Q: What is the target?

A: A bacterial protein annotated as pancreas/duodenum homeobox protein 1, or possibly one domain of it.

Q: The target sequence is MTSTNDPLASLFSSQTCATLLPPSRADELFEAMFGDAEDGAYDLAIEYIDTHGSTLRFDILLTERPGHCLACNLTYGLPQVFSRHPVLDIAGLVDKIDAILGQRGTVGGWLLGSTSQRSRSLHVIPLTIDYQPTAAL

The starting binder, a 75-residue minibinder, is GNSSRRLIRLLARLLEKTRKDLRAIRRAIREAKASGDPEKYRRLQEAFDVIQMLIVDIIELIAEEERRARRRRRQ

Where does it sit?

A: Its first helix lies against target M33, F34, D39 and C72. Its second runs from the target loop around T75 to target V81 and R84, also touching target M33. All structures and outcomes here are computed, not measured. Residues belong to the binder unless marked as the target's, and each trial is compared with the incumbent, the best design so far.

Q: Which way does predicted affinity move with I59->M, in the second helix?

A: Downward. Isoleucine rests on target A32, and the longer methionine also reaches target H85 and P86. However, V56 leaves target M33 and R19 loses its hydrogen bond to target E31, which may outweigh the extra reach.

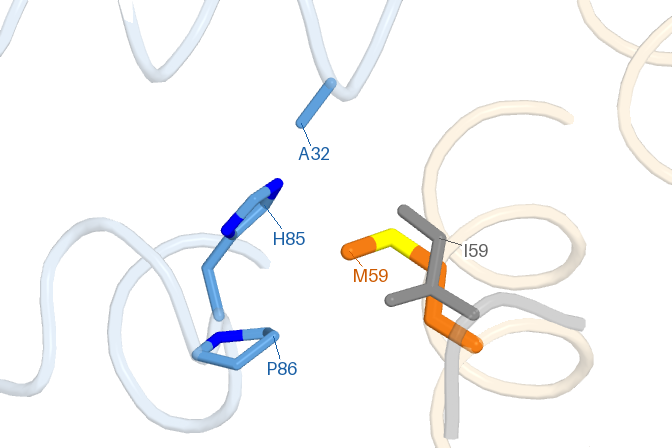
I59->M near target A32, H85 and P86, with the old side chain gray, the new one orange and target residues blue. In every panel, a dashed line is a polar contact in that particular model; the discussion ignores those that don't recur across predictions.

Q: Is it correct that R26->F/D49->G/D57->E outperforms the incumbent in predicted binding?

A: Incorrect; it underperforms. Phenylalanine packs against target F34, C72 and N73 but gives up arginine's salt bridge and hydrogen bond to target D39. Glycine drops D49's hydrogen bonds to target T75 and G77, while E57 preserves the salt bridge to target R84. The polar losses are plausible causes, but cannot be separated.

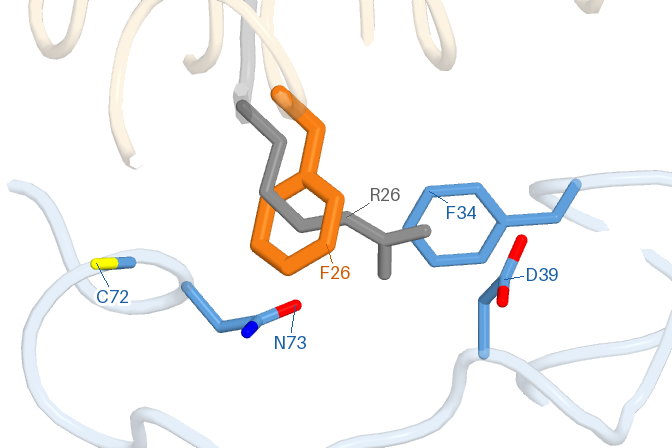
R26->F with target F34, D39, C72 and N73.

Q: Does R26->W/Q45->V make the binder bind better in the model?

A: No, predicted binding is far worse. Tryptophan lies against target F34 and A41, abandoning target D39. Valine touches target L74 but cannot reproduce glutamine's hydrogen bond to its backbone, and D49 loses target T75. Both helices give up polar anchors.

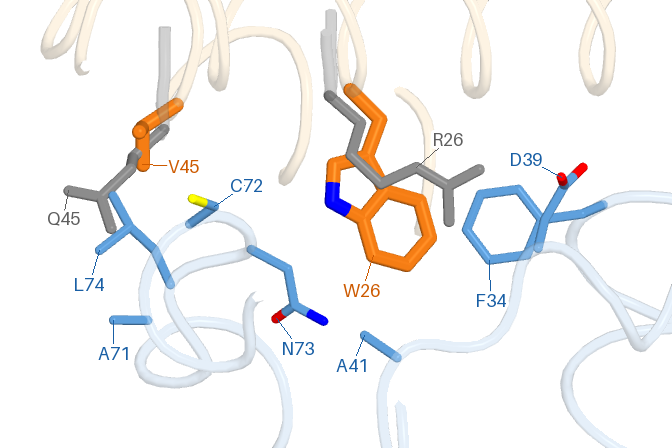
R26->W/Q45->V with target F34, D39 and L74.

Q: Where does R30->G, in the first helix, take predicted affinity?

A: Downward. Arginine leans on target C72, which glycine hardly reaches. Glycine also tends to destabilize helices, so the cost may include more than lost packing.

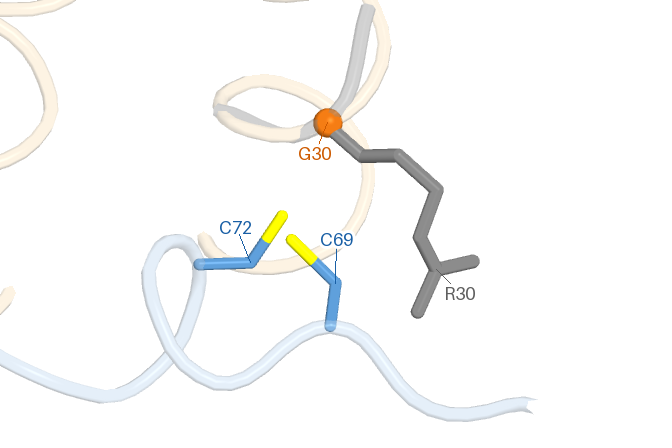
R30->G with target C69 and C72.

Q: Is R30->I/F48->V predicted to outperform the incumbent?

A: No, it is on par. Isoleucine only grazes target C72, and valine keeps F48's contact with target T75 but not target N73. R26 trades its salt bridge to target D39 for a hydrogen bond to target N73. This suggests that neither R30 nor that bridge is indispensable.

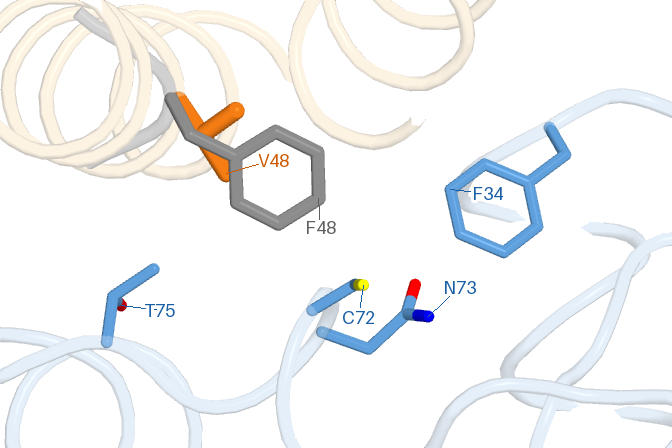
F48->V with target F34, N73 and T75.

Q: Does R19->Q improve predicted binding?

A: Yes, it goes up, and this becomes the incumbent. Arginine spreads along target E31 through G35. Glutamine keeps just the hydrogen bond to target A32's backbone and the packing on target F34, while L22 gains target M33. A shorter, neutral side chain may let the first helix settle better against this hydrophobic patch.

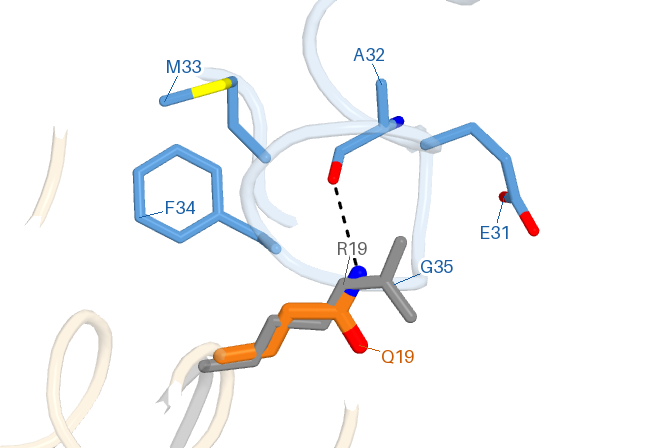
R19->Q with target E31, A32, M33 and F34.

Q: Which way does predicted affinity move with R23->K/R26->A?

A: Upward, so both changes carry forward. R23 hydrogen-bonds to target F34's backbone; lysine instead forms a salt bridge with target D39, taking over from position 26, where alanine makes little contact. K33 also gains target C69, and Q45 shifts its backbone bonding from target L74 to target A71. The handover may help, though neither change is isolated.

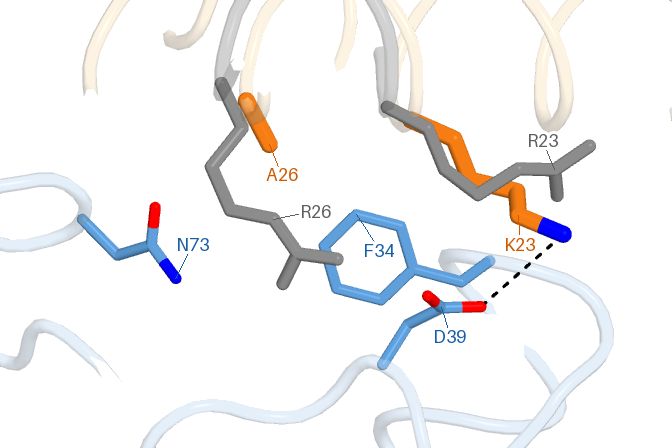
R23->K/R26->A with target F34, D39 and N73.

Q: Is it correct that L22->Y/I55->H/I59->E beats the incumbent in the predictions?

A: Incorrect; it falls far behind, with no reliable placement on the target. In the incumbent, L22 and I55 both pack against target M33, with I59 at the edge. Bulkier or more polar groups probably suit that hydrophobic cluster poorly.

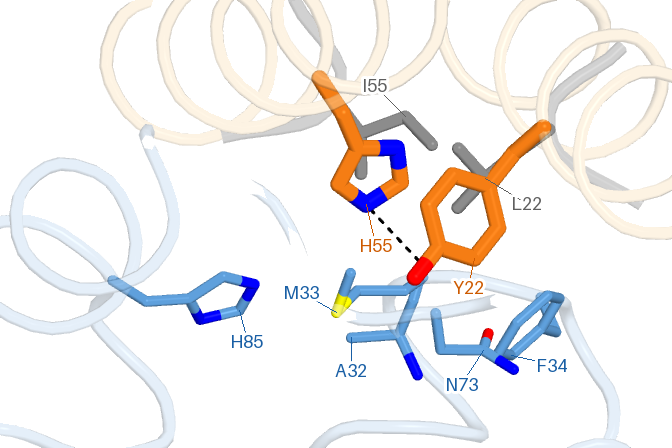
L22->Y/I55->H with target A32, M33 and F34.

Q: Does F48->W/D49->T/V56->A give better predicted binding?

A: No, much worse. Tryptophan adds target L74 to phenylalanine's contacts, but threonine loses D49's hydrogen bonds to target T75 and G77. Alanine no longer reaches target R84, and E60's salt bridge to that arginine disappears. The larger ring apparently cannot compensate.

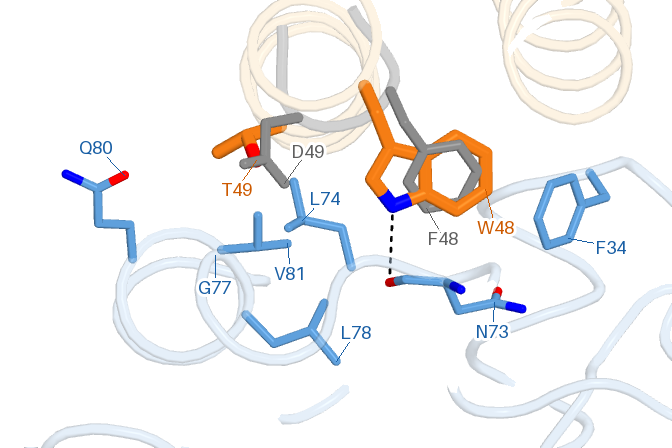
F48->W/D49->T with target F34, N73, L74 and G77.

Q: What happens to predicted affinity with D49->P/I55->V/I59->L?

A: It falls. Valine still touches target M33 and leucine meets target P86. Proline sits against target G77 without aspartate's hydrogen bonds, and may distort the helix. Y41 and Q45 also lose bonds to the target backbone, making proline a plausible but unproven cause.

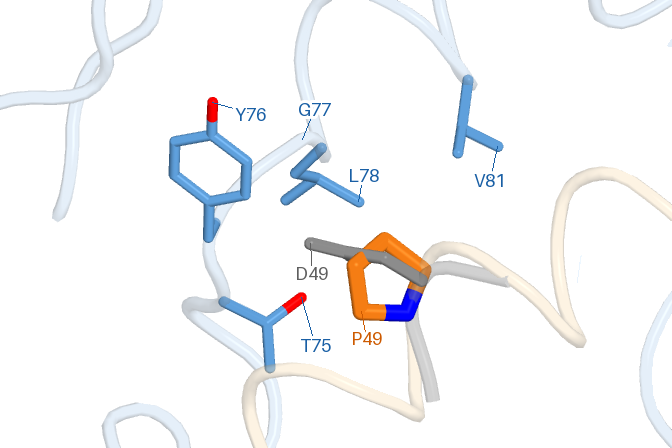
D49->P with target T75, G77 and V81.

Q: Does Q45->E outperform the incumbent in the model?

A: No, it underperforms by a wide margin. Glutamine hydrogen-bonds to the backbone of target A71 and C72. Glutamate is nearly the same shape but cannot donate to backbone carbonyls, and ends up against target L74. I29, K33 and Y41 lose contacts along the same loop, suggesting that the amide holds this region in register.

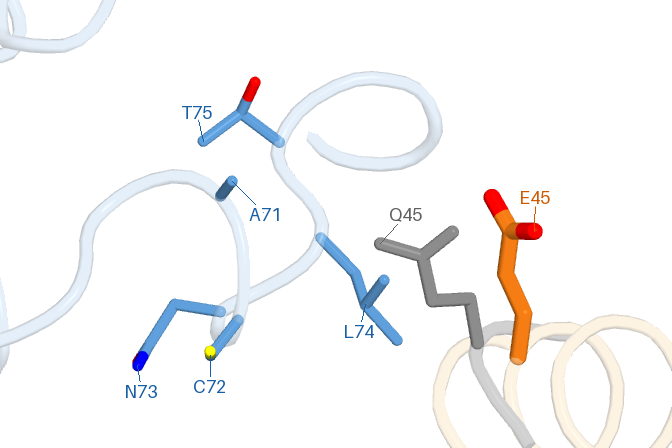
Q45->E with target A71, C72, L74 and T75.

Q: Does I55->M help predicted binding?

A: No, it gets worse. Both side chains pack against target M33, so that contact does not explain the drop. Small losses elsewhere, including D49's packing on target G77 and V56's on target H85, hint at a shifted fit.

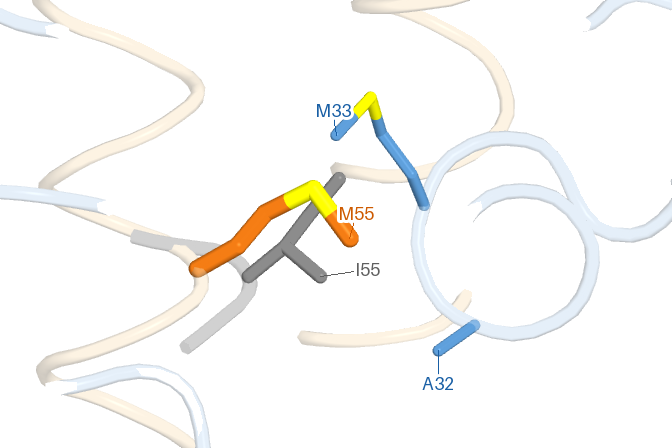
I55->M with target A32 and M33.

Q: Which direction does predicted affinity take with Y41->M/F48->Y/D49->W?

A: Downward. Methionine loses Y41's hydrogen bond to target A71 and its packing on target C72. The new tyrosine keeps target N73 but leaves target F34. Tryptophan bonds to target G77's backbone and reaches target Q80, yet gives up target T75. The grip on the loop appears looser.

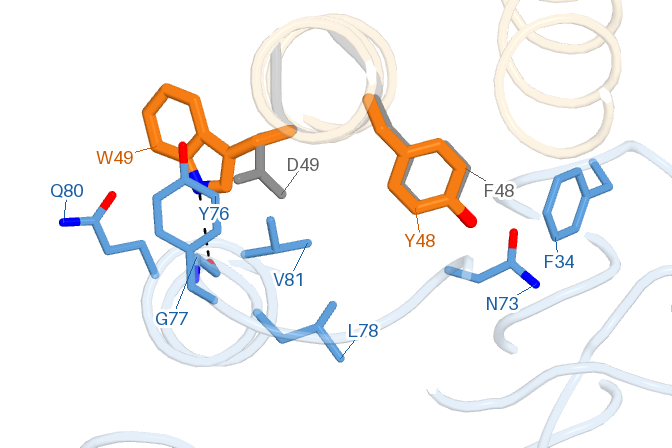
F48->Y/D49->W with target F34, N73, G77 and Q80.

Q: Is L22->Y/Y41->W/Q52->V expected to outperform the incumbent?

A: No, it does far worse, and the model cannot place it with confidence. The changes disturb L22 on target M33 and F34, Y41 on target A71 and C72, and Q52 between target M33 and V81. Both variants with Y22 lack a dependable position, which suggests crowding, though each carries other changes.

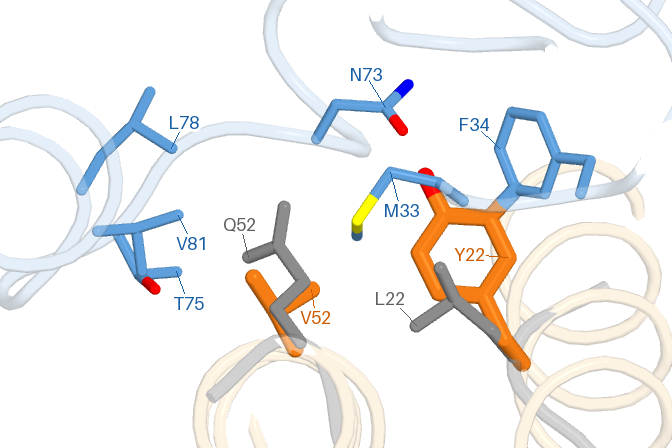
L22->Y/Q52->V with target M33, F34 and V81.

Q: Does Q19->Y make predicted binding stronger?

A: No, far weaker; this change alone leaves no convincing bound arrangement. Glutamine bonds to target A32's backbone while lying against target M33 and F34. Since the long arginine also fits here, tyrosine's rigid, broad ring is a likelier problem than length.

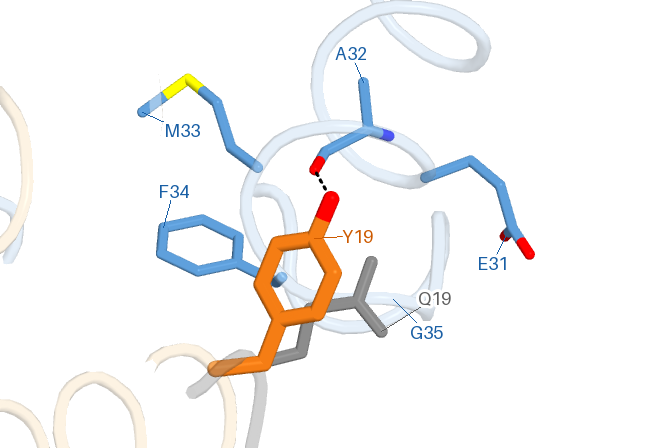
Q19->Y with target A32, M33 and F34.

Q: Where does predicted affinity go with L22->M/F48->N/D57->Q?

A: Sharply downward. Methionine retains leucine's contacts with target M33 and F34. Asparagine, however, loses the ring's packing on target F34 and N73, and neutral glutamine cannot keep D57's salt bridge to target R84. Either loss could matter.

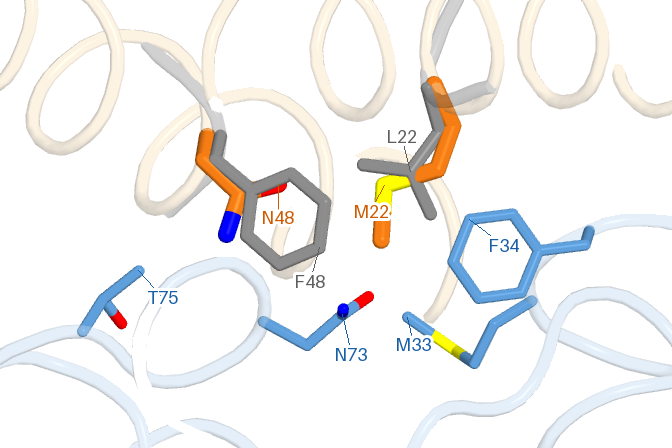
L22->M/F48->N with target M33, F34 and N73.

Q: Is it correct that L22->Q/F48->Y/I59->L comes out ahead in predicted binding?

A: Incorrect; it is far behind. Glutamine swaps leucine's packing on target M33 for a backbone hydrogen bond, and tyrosine only brushes target F34. L59 gains packing on target A32 and P86, but that edge contact seems a poor trade for a more polar center.

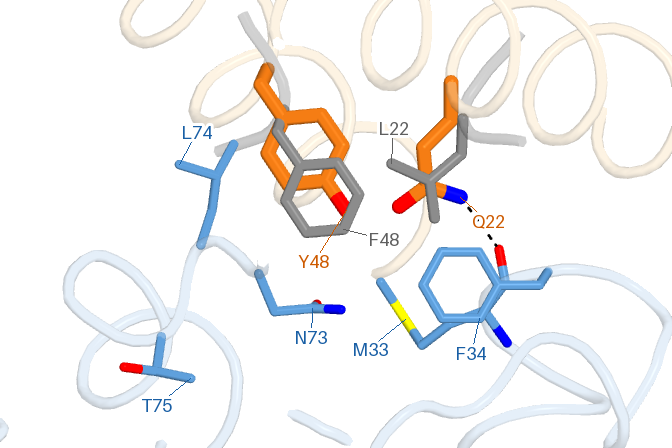
L22->Q/F48->Y with target M33, F34 and N73.

Q: Does Q45->A/I55->F/I59->V raise predicted binding?

A: No, it drops a long way. Phenylalanine extends from target M33 to target A32 and H85, and valine touches target P86. Alanine loses Q45's bonds to the target backbone, and D49 lets go of target T75. As with valine and glutamate at 45, contact shifts to target L74, pointing again to the missing amide.

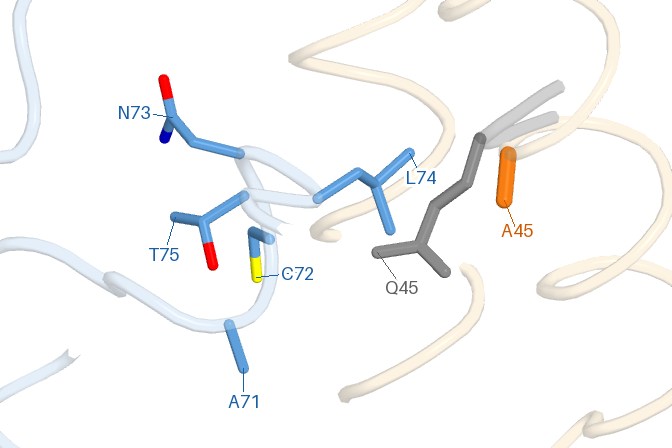
Q45->A with target A71, C72, L74 and T75.

Q: Which way does predicted affinity move with A26->Q/M53->N/A63->V?

A: Upward, giving a new incumbent. Where alanine contributes little, Q26 packs against target F34 and hydrogen-bonds to target N73 and the backbone of target D39. N53 replaces methionine's packing on target Q80, V81 and R84 with hydrogen bonds to that arginine. R30 also gains target G67 and H68, while position 63 has no stable contact before or after. The new polar links probably help, but no single change can take the credit.

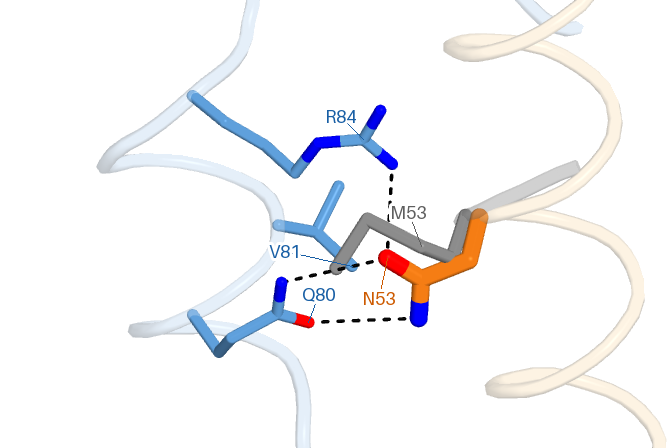
M53->N with target Q80, V81 and R84.

Q: Which design is best overall?

A: That one, carrying R19->Q/R23->K/R26->Q/M53->N/A63->V. It is predicted to bind far better than the start, with a confidently modelled interface.

Its sequence is GNSSRRLIRLLARLLEKTQKDLKAIQRAIREAKASGDPEKYRRLQEAFDVIQNLIVDIIELIVEEERRARRRRRQ

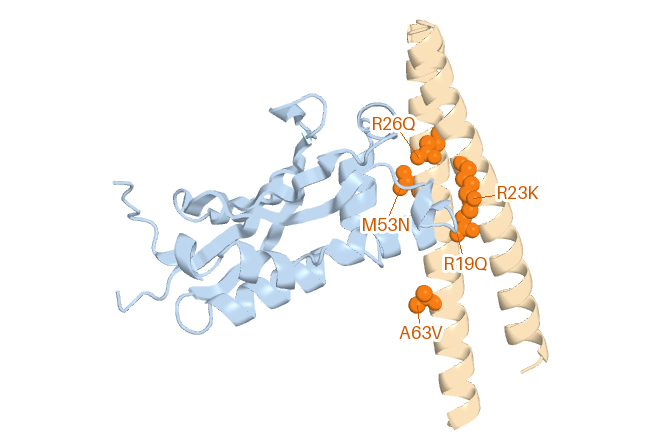
The final complex, with the target pale blue, the binder pale orange and side chains that differ from the start as orange spheres.

Q: What does this target want from a binder?

A: The predictions favor a snug hydrophobic center surrounded by well-placed polar groups. Around target M33 and F34, they favor nonpolar L22, I55 and F48, with Q52, V56 and I59 alongside and a slim hydrogen-bond donor, glutamine, at 19.

Along the target stretch from A71 to G77, they favor Y41, the amide of Q45 and the carboxylate of D49 for hydrogen bonding, with I29 and R30 against target C72. Target D39 is suited by a positive K23 beside a neutral Q26, and target R84 by N53 and the acidic D57 and E60.

The single changes to avoid are tyrosine at 19, glycine at 30, glutamate at 45 and methionine at 55 or 59. With less certainty, because they come in combinations, the predictions also disfavor tyrosine or glutamine at 22, aromatics at 26, asparagine or tyrosine at 48, and any replacement tried for Q45 or D49.